Designing an antibody Fv against intraflagellar transport protein 56-like protein

The target was intraflagellar transport protein 56-like protein, from Bilateria: MGQFFYSAKAFDLLEKIDTNPEYWEGKRGACCGLFQMIVAKKEPKEMIHEIFTLLRNSSNPQTEQIIKVMKNWGKENNVIV

The starting Fv, numbered sequentially along each chain, was: VH: EVQLVESGGGLVQPGGSLRLSCATSGYSSSPLYTHWVRQAPGKGLEWVASIDLSSDTTNYNQRFKGRFTISLDKSKRTAYLQMNSLRAEDTAVYYCASGFYSNFNYWGQGTLVTVSS VL: DIQMTQSPSSLSASVGDRVTITCRASQSIDRFGLIYLHWYQQKPGKAPKVLISYASYLYSGVPSRFSGSGSGTDFTLTISSLQPEDFATYYCQHERGGLWTFGQGTKVEIK

A model of the two together, with the target as the first chain:
């Protein structure tokens, strides 16, 4: 398991217990970094579903825009999203 | 195939104002941030400002305290940098860039701003 | 605010040399094992391009002679065998809390 996934889960846990915006920002960055690794074929493309789960745990308005970008990639690359 | 095209650069006198534009084109949605980054002749890169495309949240390098304002017209897919009270040291190539929050994945070719009497 | 200091400011090296560029953060930037530090290459007259993301992850299409490492406050970009096309200026960059900070740059001249 990669550092991006562990970092994203750590921020996800912290975001659940504190409203500090740095935790969302850290999770967003870790999730986007994991996505870049998926695009580079350094992580399995099925990990995109774990990204969606982590992002949707937030009520942040950026969540659906980020997911939309990643879904478009998934459709172009034959990943069920 | 996200493309960024800057415009609006030129010659302006000290104390003057100028508005730069960054037009985004491509098939898919823009990346999540649009940034302005400048580079004075022979100098390094300096982040200026950013705007979040989903929430319109703005962030500024404090060095430019109140002189520069970033804005967005979503219907035109265009970000702007309003620069006021310009000084000679603001002479630089101004790049727009975009990306996924932490880094700068896409860059325009830059527009030159020259502040001189 | 976190400051990023690069060294050296410039260097000259021969084709085939190993080149090492450092970037030091004014405080630790490790966030739960992830490091929000990135490396860019800029050739004269061109916009920068990303080489390495998150300290050590080679960006798509970047030659494998480039590598990044480091933790805490000290980070290194390495070019294992310098090529003529590597003549450029290199920047580190960090982001935290909606603030993007570049190092001052390192100019690599091939001699």
């Amino acid at each position: 398991m990669g550092q991006f996934f562990y970092s994203a889960k750590a921020f996800d846990l912290l975001e659940k217990i504190d409203t500090n915006p740095e935790y969302w920002e850290g999770k967003r960055g870790a999730c986007c970094g994991l996505f870049q690794m998926i695009v580079a074929k350094k992580e399995p493309k099925e990990m995109i579903h774990e990204i969606f789960t982590l992002l949707r745990n937030s009520s942040n308005p950026q969540t659906e825009q980020i997911i939309k970008v990643m879904k478009n990639w998934g459709k172009e690359n034959n990943v069920i999203v | 195939e996200v493309q960024l095209v800057e415009s609006g650069g030129g010659l302006v006198q000290p104390g003057g104002s100028l508005r730069l534009s960054c037009a985004t084109s491509g098939y898919s949605s823009s990346p999540l941030y649009t940034h302005w980054v400048r580079q004075a002749p022979g100098k390094g890169l300096e982040w200026v400002a950013s705007i979040d495309l989903s929430s319109d949240t703005t962030n500024y390098n404090q060095r430019f305290k109140g002189r520069f304002t970033i804005s967005l017209d979503k219907s035109k897919r265009t970000a702007y940098l309003q620069m006021n009270s310009l000084r000679a040291e603001d002479t630089a190539v101004y790049y727009c860039a975009s990306g996924f929050y932490s880094n700068f994945n896409y860059w325009g070719q830059g527009t030159l701003v020259t502040v001189s009497s | 605010d976190i400051q990023m200091t690069q060294s050296p400011s410039s260097l000259s090296a021969s084709v085939g040399d190993r080149v090492t560029i450092t970037c030091r953060a004014s405080q630790s930037i490790d966030r739960f094992g992830l490091i929000y530090l990135h490396w860019y290459q800029q050739k004269p007259g061109k916009a920068p391009k990303v080489l390495i993301s998150y300290a050590s992850y080679l960006y798509s299409g970047v030659p494998s002679r480039f590598s990044g490492s480091g933790s805490g406050t000290d980070f290194t970009l390495t070019i294992s065998s310098l090529q003529p096309e590597d003549f450029a200026t290199y920047y580190c960059q960090h982001e935290r809390g909606g603030l993007w900070t570049f190092g001052q740059g390192t100019k690599v001249e091939i001699k």

All structures and outcomes were computed rather than measured, with each effect drawn from a comparison of predicted interfaces.

1. With heavy-chain S54I and light-chain Y57L, predicted binding to the target improved. The isoleucine kept serine's contacts with target Q62 and Q65 and reached P61, while the leucine added target Q36 to tyrosine's F4 and M37. The extra nonpolar packing may have outweighed contacts lost by heavy-chain Y101 and light-chain R31. Both replacements were carried forward.

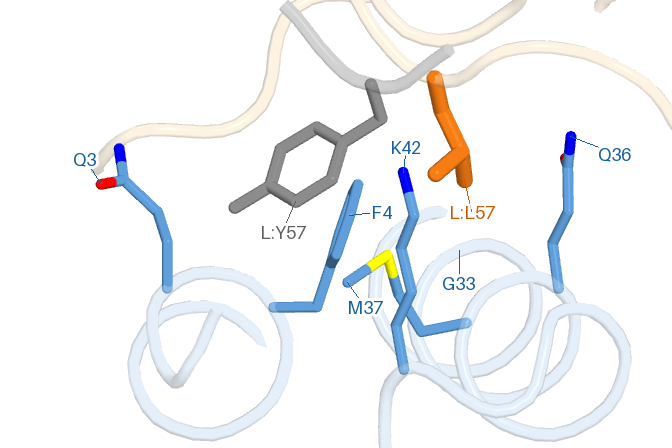
Light-chain Y57L, with the old side chain gray, the new one orange, and target residues including F4, Q36 and M37 blue. These views use one predicted model apiece and draw its polar contacts as dashes; some don't hold up in repeat predictions, and the text doesn't count them.

2. For heavy-chain Y33Q with light-chain L57D and G97R, modelled binding strength was lower than for the running best. The arginine formed a salt bridge with target E22, but the glutamine lost tyrosine's hydrogen bonds to target R28 and Q62. The aspartate kept target M37 and lost F4 and Q36, perhaps because a charge suits that greasy patch poorly. The candidate was dropped.

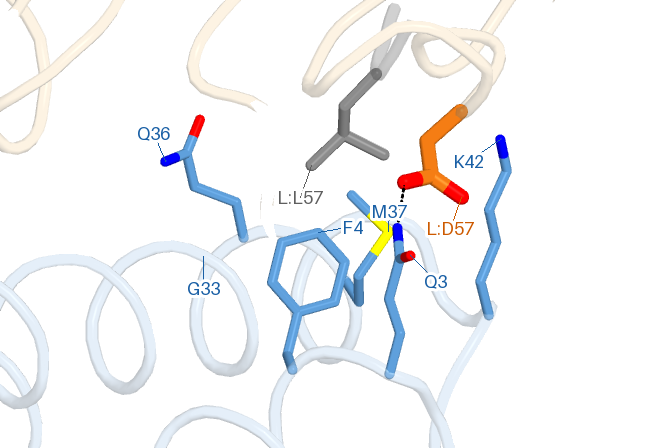
Light-chain L57D beside target F4, Q36 and M37.

3. With heavy-chain S30G and light-chain L58G in place, the target was predicted to be engaged better than by the running best. Neither position did more than graze the target, before or after. Glycine's flexibility may have let the loops resettle: heavy-chain F100 traded target V69 for F35 and Q36, and heavy-chain Y101 gained a hydrogen bond to target E25. Both glycines were kept.

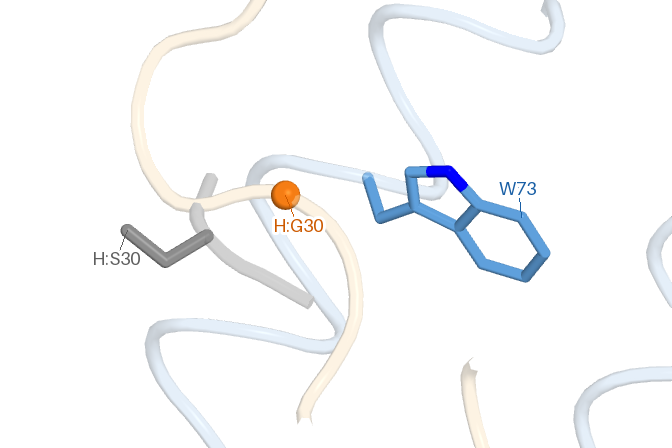
Heavy-chain S30G near target W73, with the old binder laid onto the new pose.

4. In the candidate with heavy-chain L32I and F100W and light-chain L57I, the computed hold on the target was stronger. Tryptophan's larger ring kept target F35 and Q36 and added V69 and W73, while heavy-chain V2, Y27 and P31 also gathered against target W73. Heavy-chain I32 lost leucine's packing on target V69, and light-chain I57 exchanged target Q36 for F4. The cluster around target W73 was a plausible source of the gain, though the three replacements came together, and all were kept.

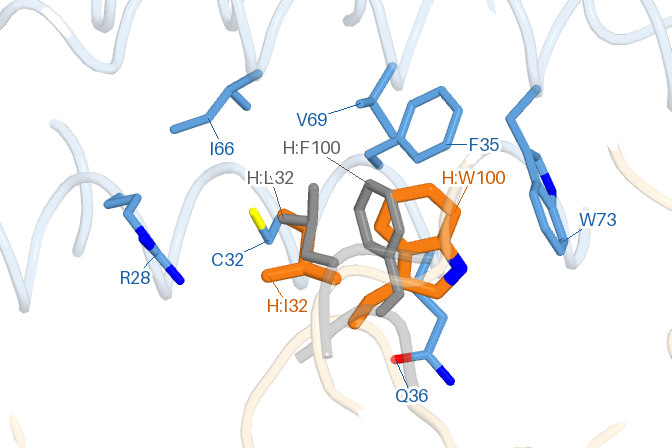
Heavy-chain F100W and L32I among target C32, F35, Q36, V69 and W73.

5. Next came light-chain G33R and Y54F, and predicted affinity was about maintained. The arginine reached target Y6, where glycine had only brushed Q3. The phenylalanine kept target F4 and added M37, suggesting that tyrosine's hydroxyl was dispensable here. The added contacts brought no clear benefit, and the running best stood.

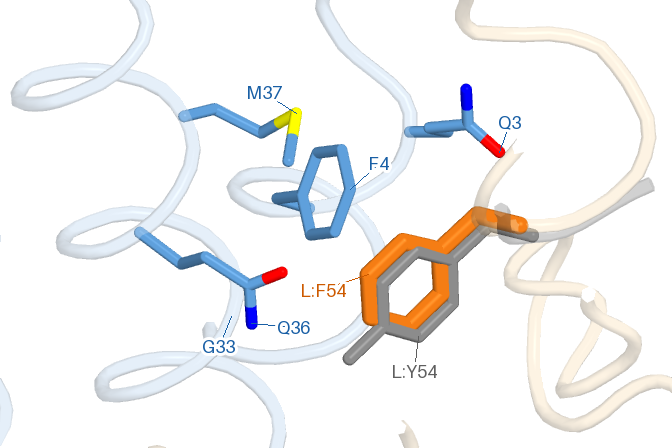
Light-chain Y54F beside target F4, G33 and M37.

6. Under heavy-chain W100F and N103F with light-chain L34Q, predicted binding was greatly impaired. Heavy-chain F100 still touched all of tryptophan's partners and F103 settled against target Q36, but heavy-chain V2 left target W73. The glutamine hydrogen-bonded to target S7, yet put a polar amide against target F4 and A30, where leucine may have been easier to bury. No single replacement could be blamed, and none was kept.

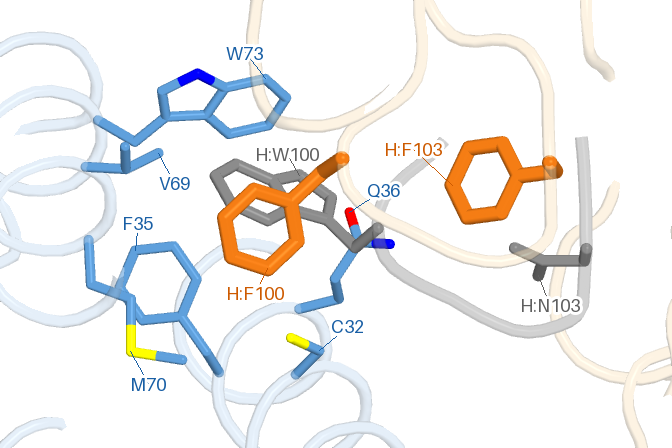
Heavy-chain W100F and N103F with target F35, Q36, M70 and W73.

7. For heavy-chain S28G and Y106W with light-chain S60V, computed binding strength fell below that of the running best. The glycine kept a backbone hydrogen bond to target E76 but lost the one from serine's hydroxyl. The tryptophan lay against target W73 as tyrosine had, and the valine picked up target A40. Losing the serine bond, along with one between heavy-chain Y33 and target R28, may have cost more than this packing returned.

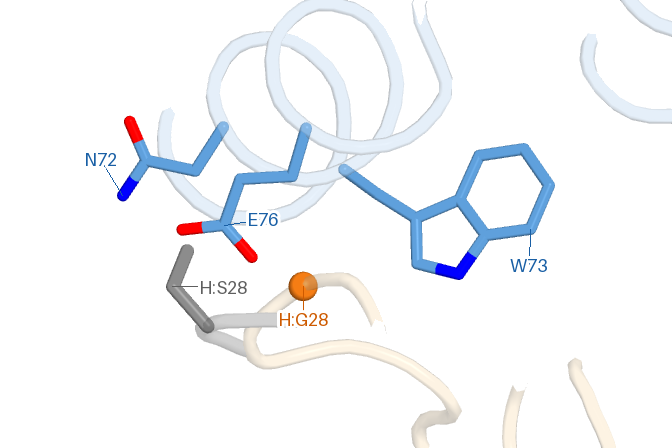
Heavy-chain S28G near target N72, W73 and E76.

8. With heavy-chain I32L and N103F and light-chain I35T, the modelled binder engaged the target better than the running best did. The restored leucine packed against target C32 and V69, whereas isoleucine, which branches closer to the backbone, had made only glancing contacts. The phenylalanine rested on target Q36, which asparagine had hardly reached, and the threonine made no lasting contact. Light-chain F32 also regained a backbone hydrogen bond to target S7. Closer packing probably helped, and all three replacements went forward.

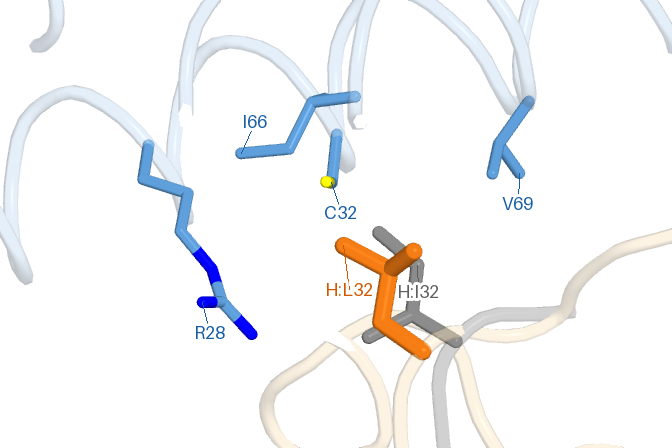
Heavy-chain I32L among target R28, C32, I66 and V69.

9. In the candidate with heavy-chain W100F and light-chain L34Q, the predicted hold was much weaker. The smaller ring lost target C32 and Q36. The glutamine hydrogen-bonded to the backbone of target Q3 but left S7 and A30, and nearby light-chain F32 lost packing on target S7 and A10. Both patches seemed to loosen, so the pair was discarded.

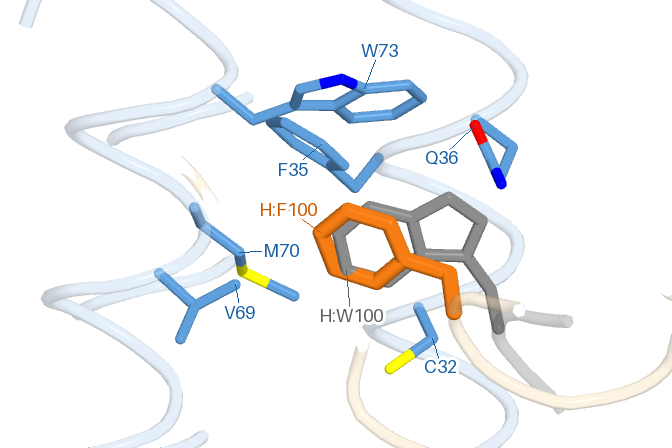
Heavy-chain W100F with target C32, F35, Q36 and W73.

10. Heavy-chain W100F and light-chain L34Q were then joined by light-chain I57Y, and expected affinity worsened sharply against the running best. The phenylalanine lost target C32 and V69, the glutamine lost target A30, and the tyrosine lost target K42. The first two replacements had already fared badly together, so the tyrosine was not needed to explain the result.

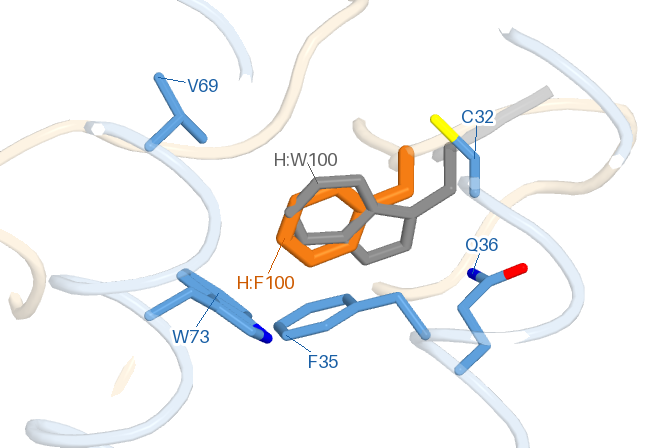
Heavy-chain W100F beside target C32, V69 and W73.

11. Under heavy-chain T34M and light-chain I57Y, predicted binding was roughly preserved. Heavy-chain position 34 had no stable target contact with either side chain. The tyrosine gave up target K42 but still covered F4 and M37, suggesting that this patch accepts an aromatic ring as well as an aliphatic side chain. Neither replacement was adopted.

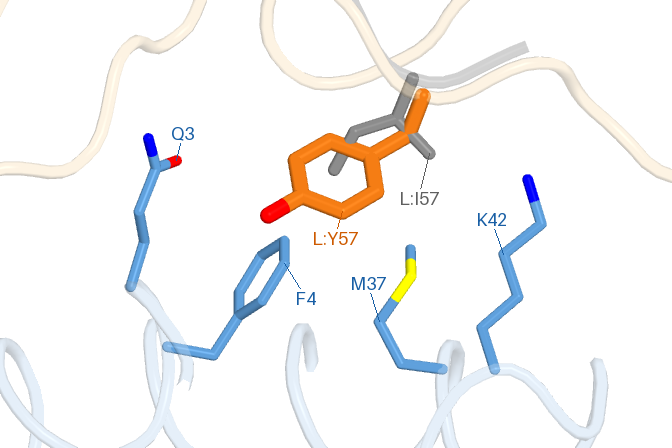
Light-chain I57Y near target F4, M37 and K42.

12. For heavy-chain W100F with light-chain D30S, modelled binding strength was far below that of the running best. The phenylalanine held only target Q36 and W73, losing C32, F35 and V69. Light-chain position 30 made no persistent contact in either form, and light-chain L34 was intact. This pointed to the missing tryptophan as the main cost, although an indirect effect of D30S remained possible.

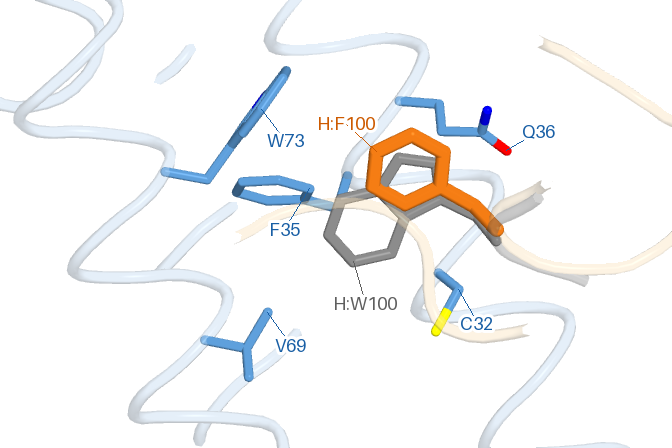
Heavy-chain W100F among target C32, F35, Q36, V69 and W73.

13. With heavy-chain Y101L and light-chain F32R in place, predicted engagement was far worse than for the running best. The tyrosine had lain against target G29, and the phenylalanine against target S7, A10, F11 and L14. The candidate could not be placed reliably on the target, so its contacts were unknown. A charged arginine would plausibly suit that largely nonpolar patch badly, but either lost ring could have mattered.

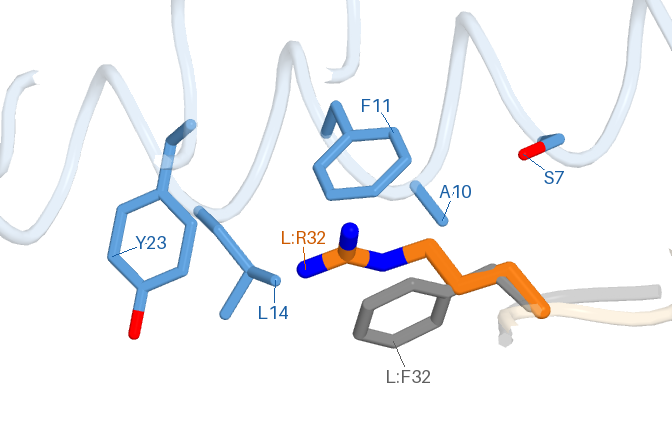
Light-chain F32R near target S7, A10, F11 and L14, with the candidate laid onto the earlier design's pose.

14. In the candidate combining heavy-chain W100F with light-chain L34Q and R96Y, the computed hold was much weaker. The phenylalanine lost target C32, the glutamine retained only target F4, and heavy-chain V2, Y27 and P31 all came away from target W73. Light-chain position 96 had no settled contact before or after, and apparently did little to offset those losses.

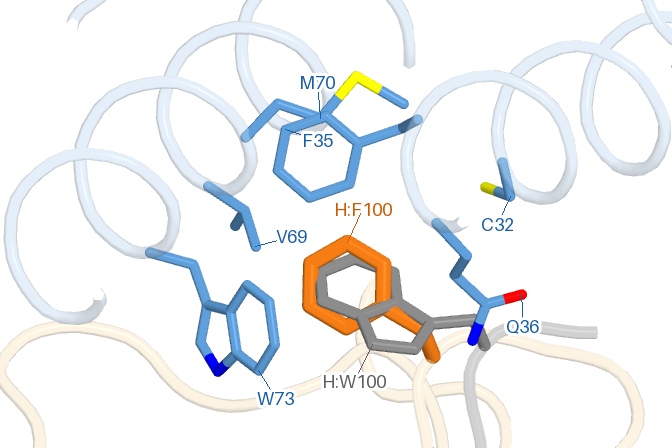
Heavy-chain W100F with target C32, F35, V69 and W73.

15. Next were heavy-chain D52Q and light-chain G33Y and G58Y, and predicted affinity worsened. Light-chain Y33 gained packing on target Q3 and Y6 and a backbone hydrogen bond to Q3, while light-chain Y58 kept glycine's backbone bond to target K42. The neutral glutamine removed a likely repulsion from target E25, but also a salt bridge to target R28, which may have been worth more. The running best stayed.

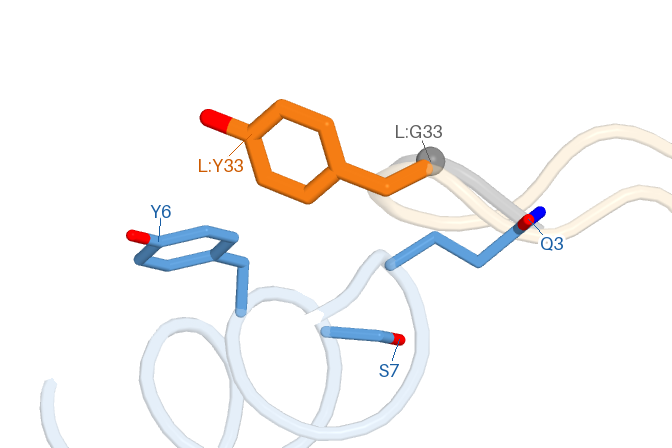
Light-chain G33Y beside target Q3, Y6 and S7.

16. With heavy-chain S29A and P31I, modelled binding was severely impaired. The serine had packed against target V69 and the proline against target W73, and neither new side chain held a steady contact. Proline also restricts the backbone, so its removal may have unsettled the shape of this first heavy-chain loop. The pair was set aside.

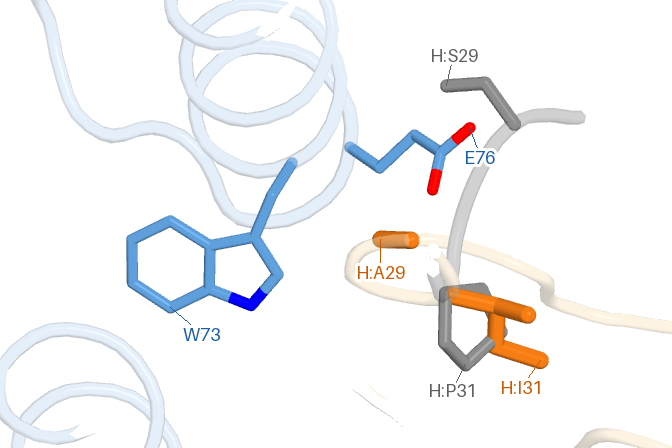
Heavy-chain S29A and P31I near target W73 and E76, with the old binder laid onto the new pose.

17. For heavy-chain G30T with light-chain G33P, expected binding strength was much lower than for the running best. The threonine skimmed target V69 and W73 as glycine had, but neighbouring heavy-chain S29 lost target V69. The proline gained target S7 and F11, while light-chain F32 lost its packing and backbone hydrogen bond to that serine. Stiffer backbones may have pulled useful neighbours out of place.

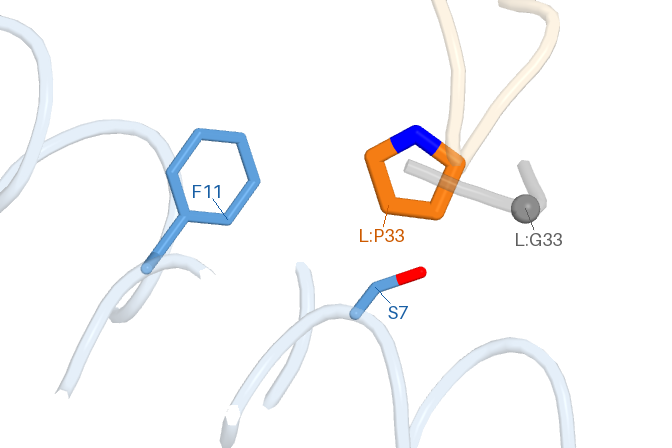
Light-chain G33P beside target S7 and F11.

18. With heavy-chain S29P and I54L in place, the target was predicted to be engaged less well than by the running best. The proline kept serine's contact with target V69, and the leucine kept target Q65 and I66 but lost Q62. Heavy-chain Y101 gained a hydrogen bond to the backbone of target E25, so the contacts did not clearly explain the decline.

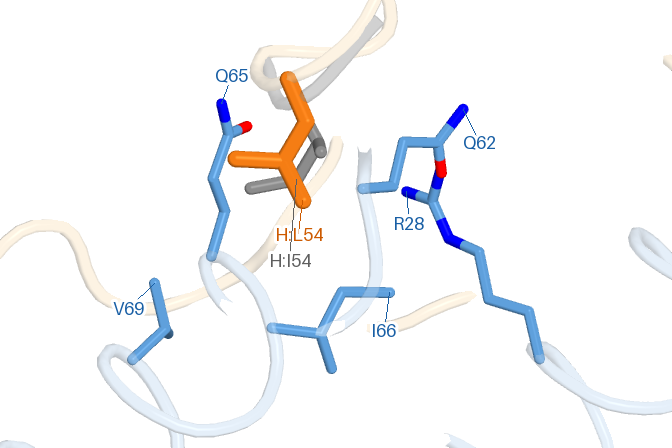
Heavy-chain I54L among target Q62, Q65 and I66.

The overall best was candidate 8, predicted to bind far better than the start, with a confidently modelled interface. It carried heavy-chain S30G, S54I, F100W and N103F, and light-chain I35T, Y57I and L58G.

Its sequence was: VH: EVQLVESGGGLVQPGGSLRLSCATSGYSSGPLYTHWVRQAPGKGLEWVASIDLISDTTNYNQRFKGRFTISLDKSKRTAYLQMNSLRAEDTAVYYCASGWYSFFNYWGQGTLVTVSS VL: DIQMTQSPSSLSASVGDRVTITCRASQSIDRFGLTYLHWYQQKPGKAPKVLISYASIGYSGVPSRFSGSGSGTDFTLTISSLQPEDFATYYCQHERGGLWTFGQGTKVEIK

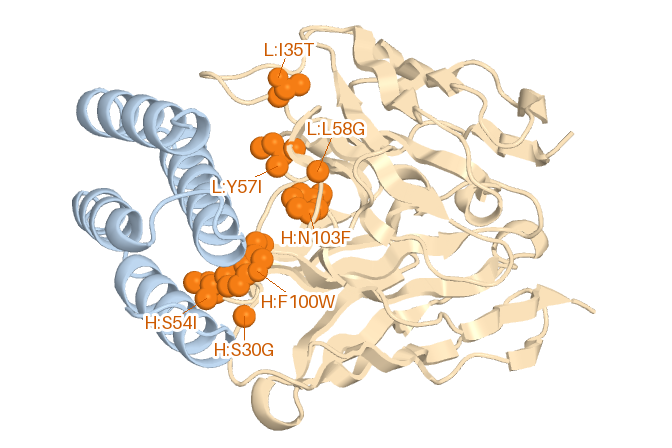
The whole final complex, with the target pale blue, the binder pale orange, and side chains that differ from the start as orange spheres.

On the heavy chain, the predictions favored tryptophan at position 100, spanning target C32, F35, Q36, V69 and W73, with heavy-chain V2, Y27, P31 and Y106 also surrounding target W73. Nonpolar heavy-chain L32, I54 and F103 extended the packing. Heavy-chain S28 offered a hydroxyl to target E76, and heavy-chain D52 a negative charge to target R28.

On the light chain, they favored nonpolar cover for the helix near the target's N-terminus: an aromatic ring at position 32 against target A10, F11 and L14, and leucine at 34 against target F4, S7 and A30. Light-chain position 54 appeared to accept tyrosine or phenylalanine, and 57 isoleucine, leucine or tyrosine.

The predictions disfavored candidates that shrank heavy-chain W100, replaced heavy-chain P31, D52 or Y101, or put polar or charged side chains at light-chain 32 or 34, aspartate at light-chain 57, threonine at heavy-chain 30 or proline at light-chain 33. Because replacements always came in groups, each single-position preference remains an inference.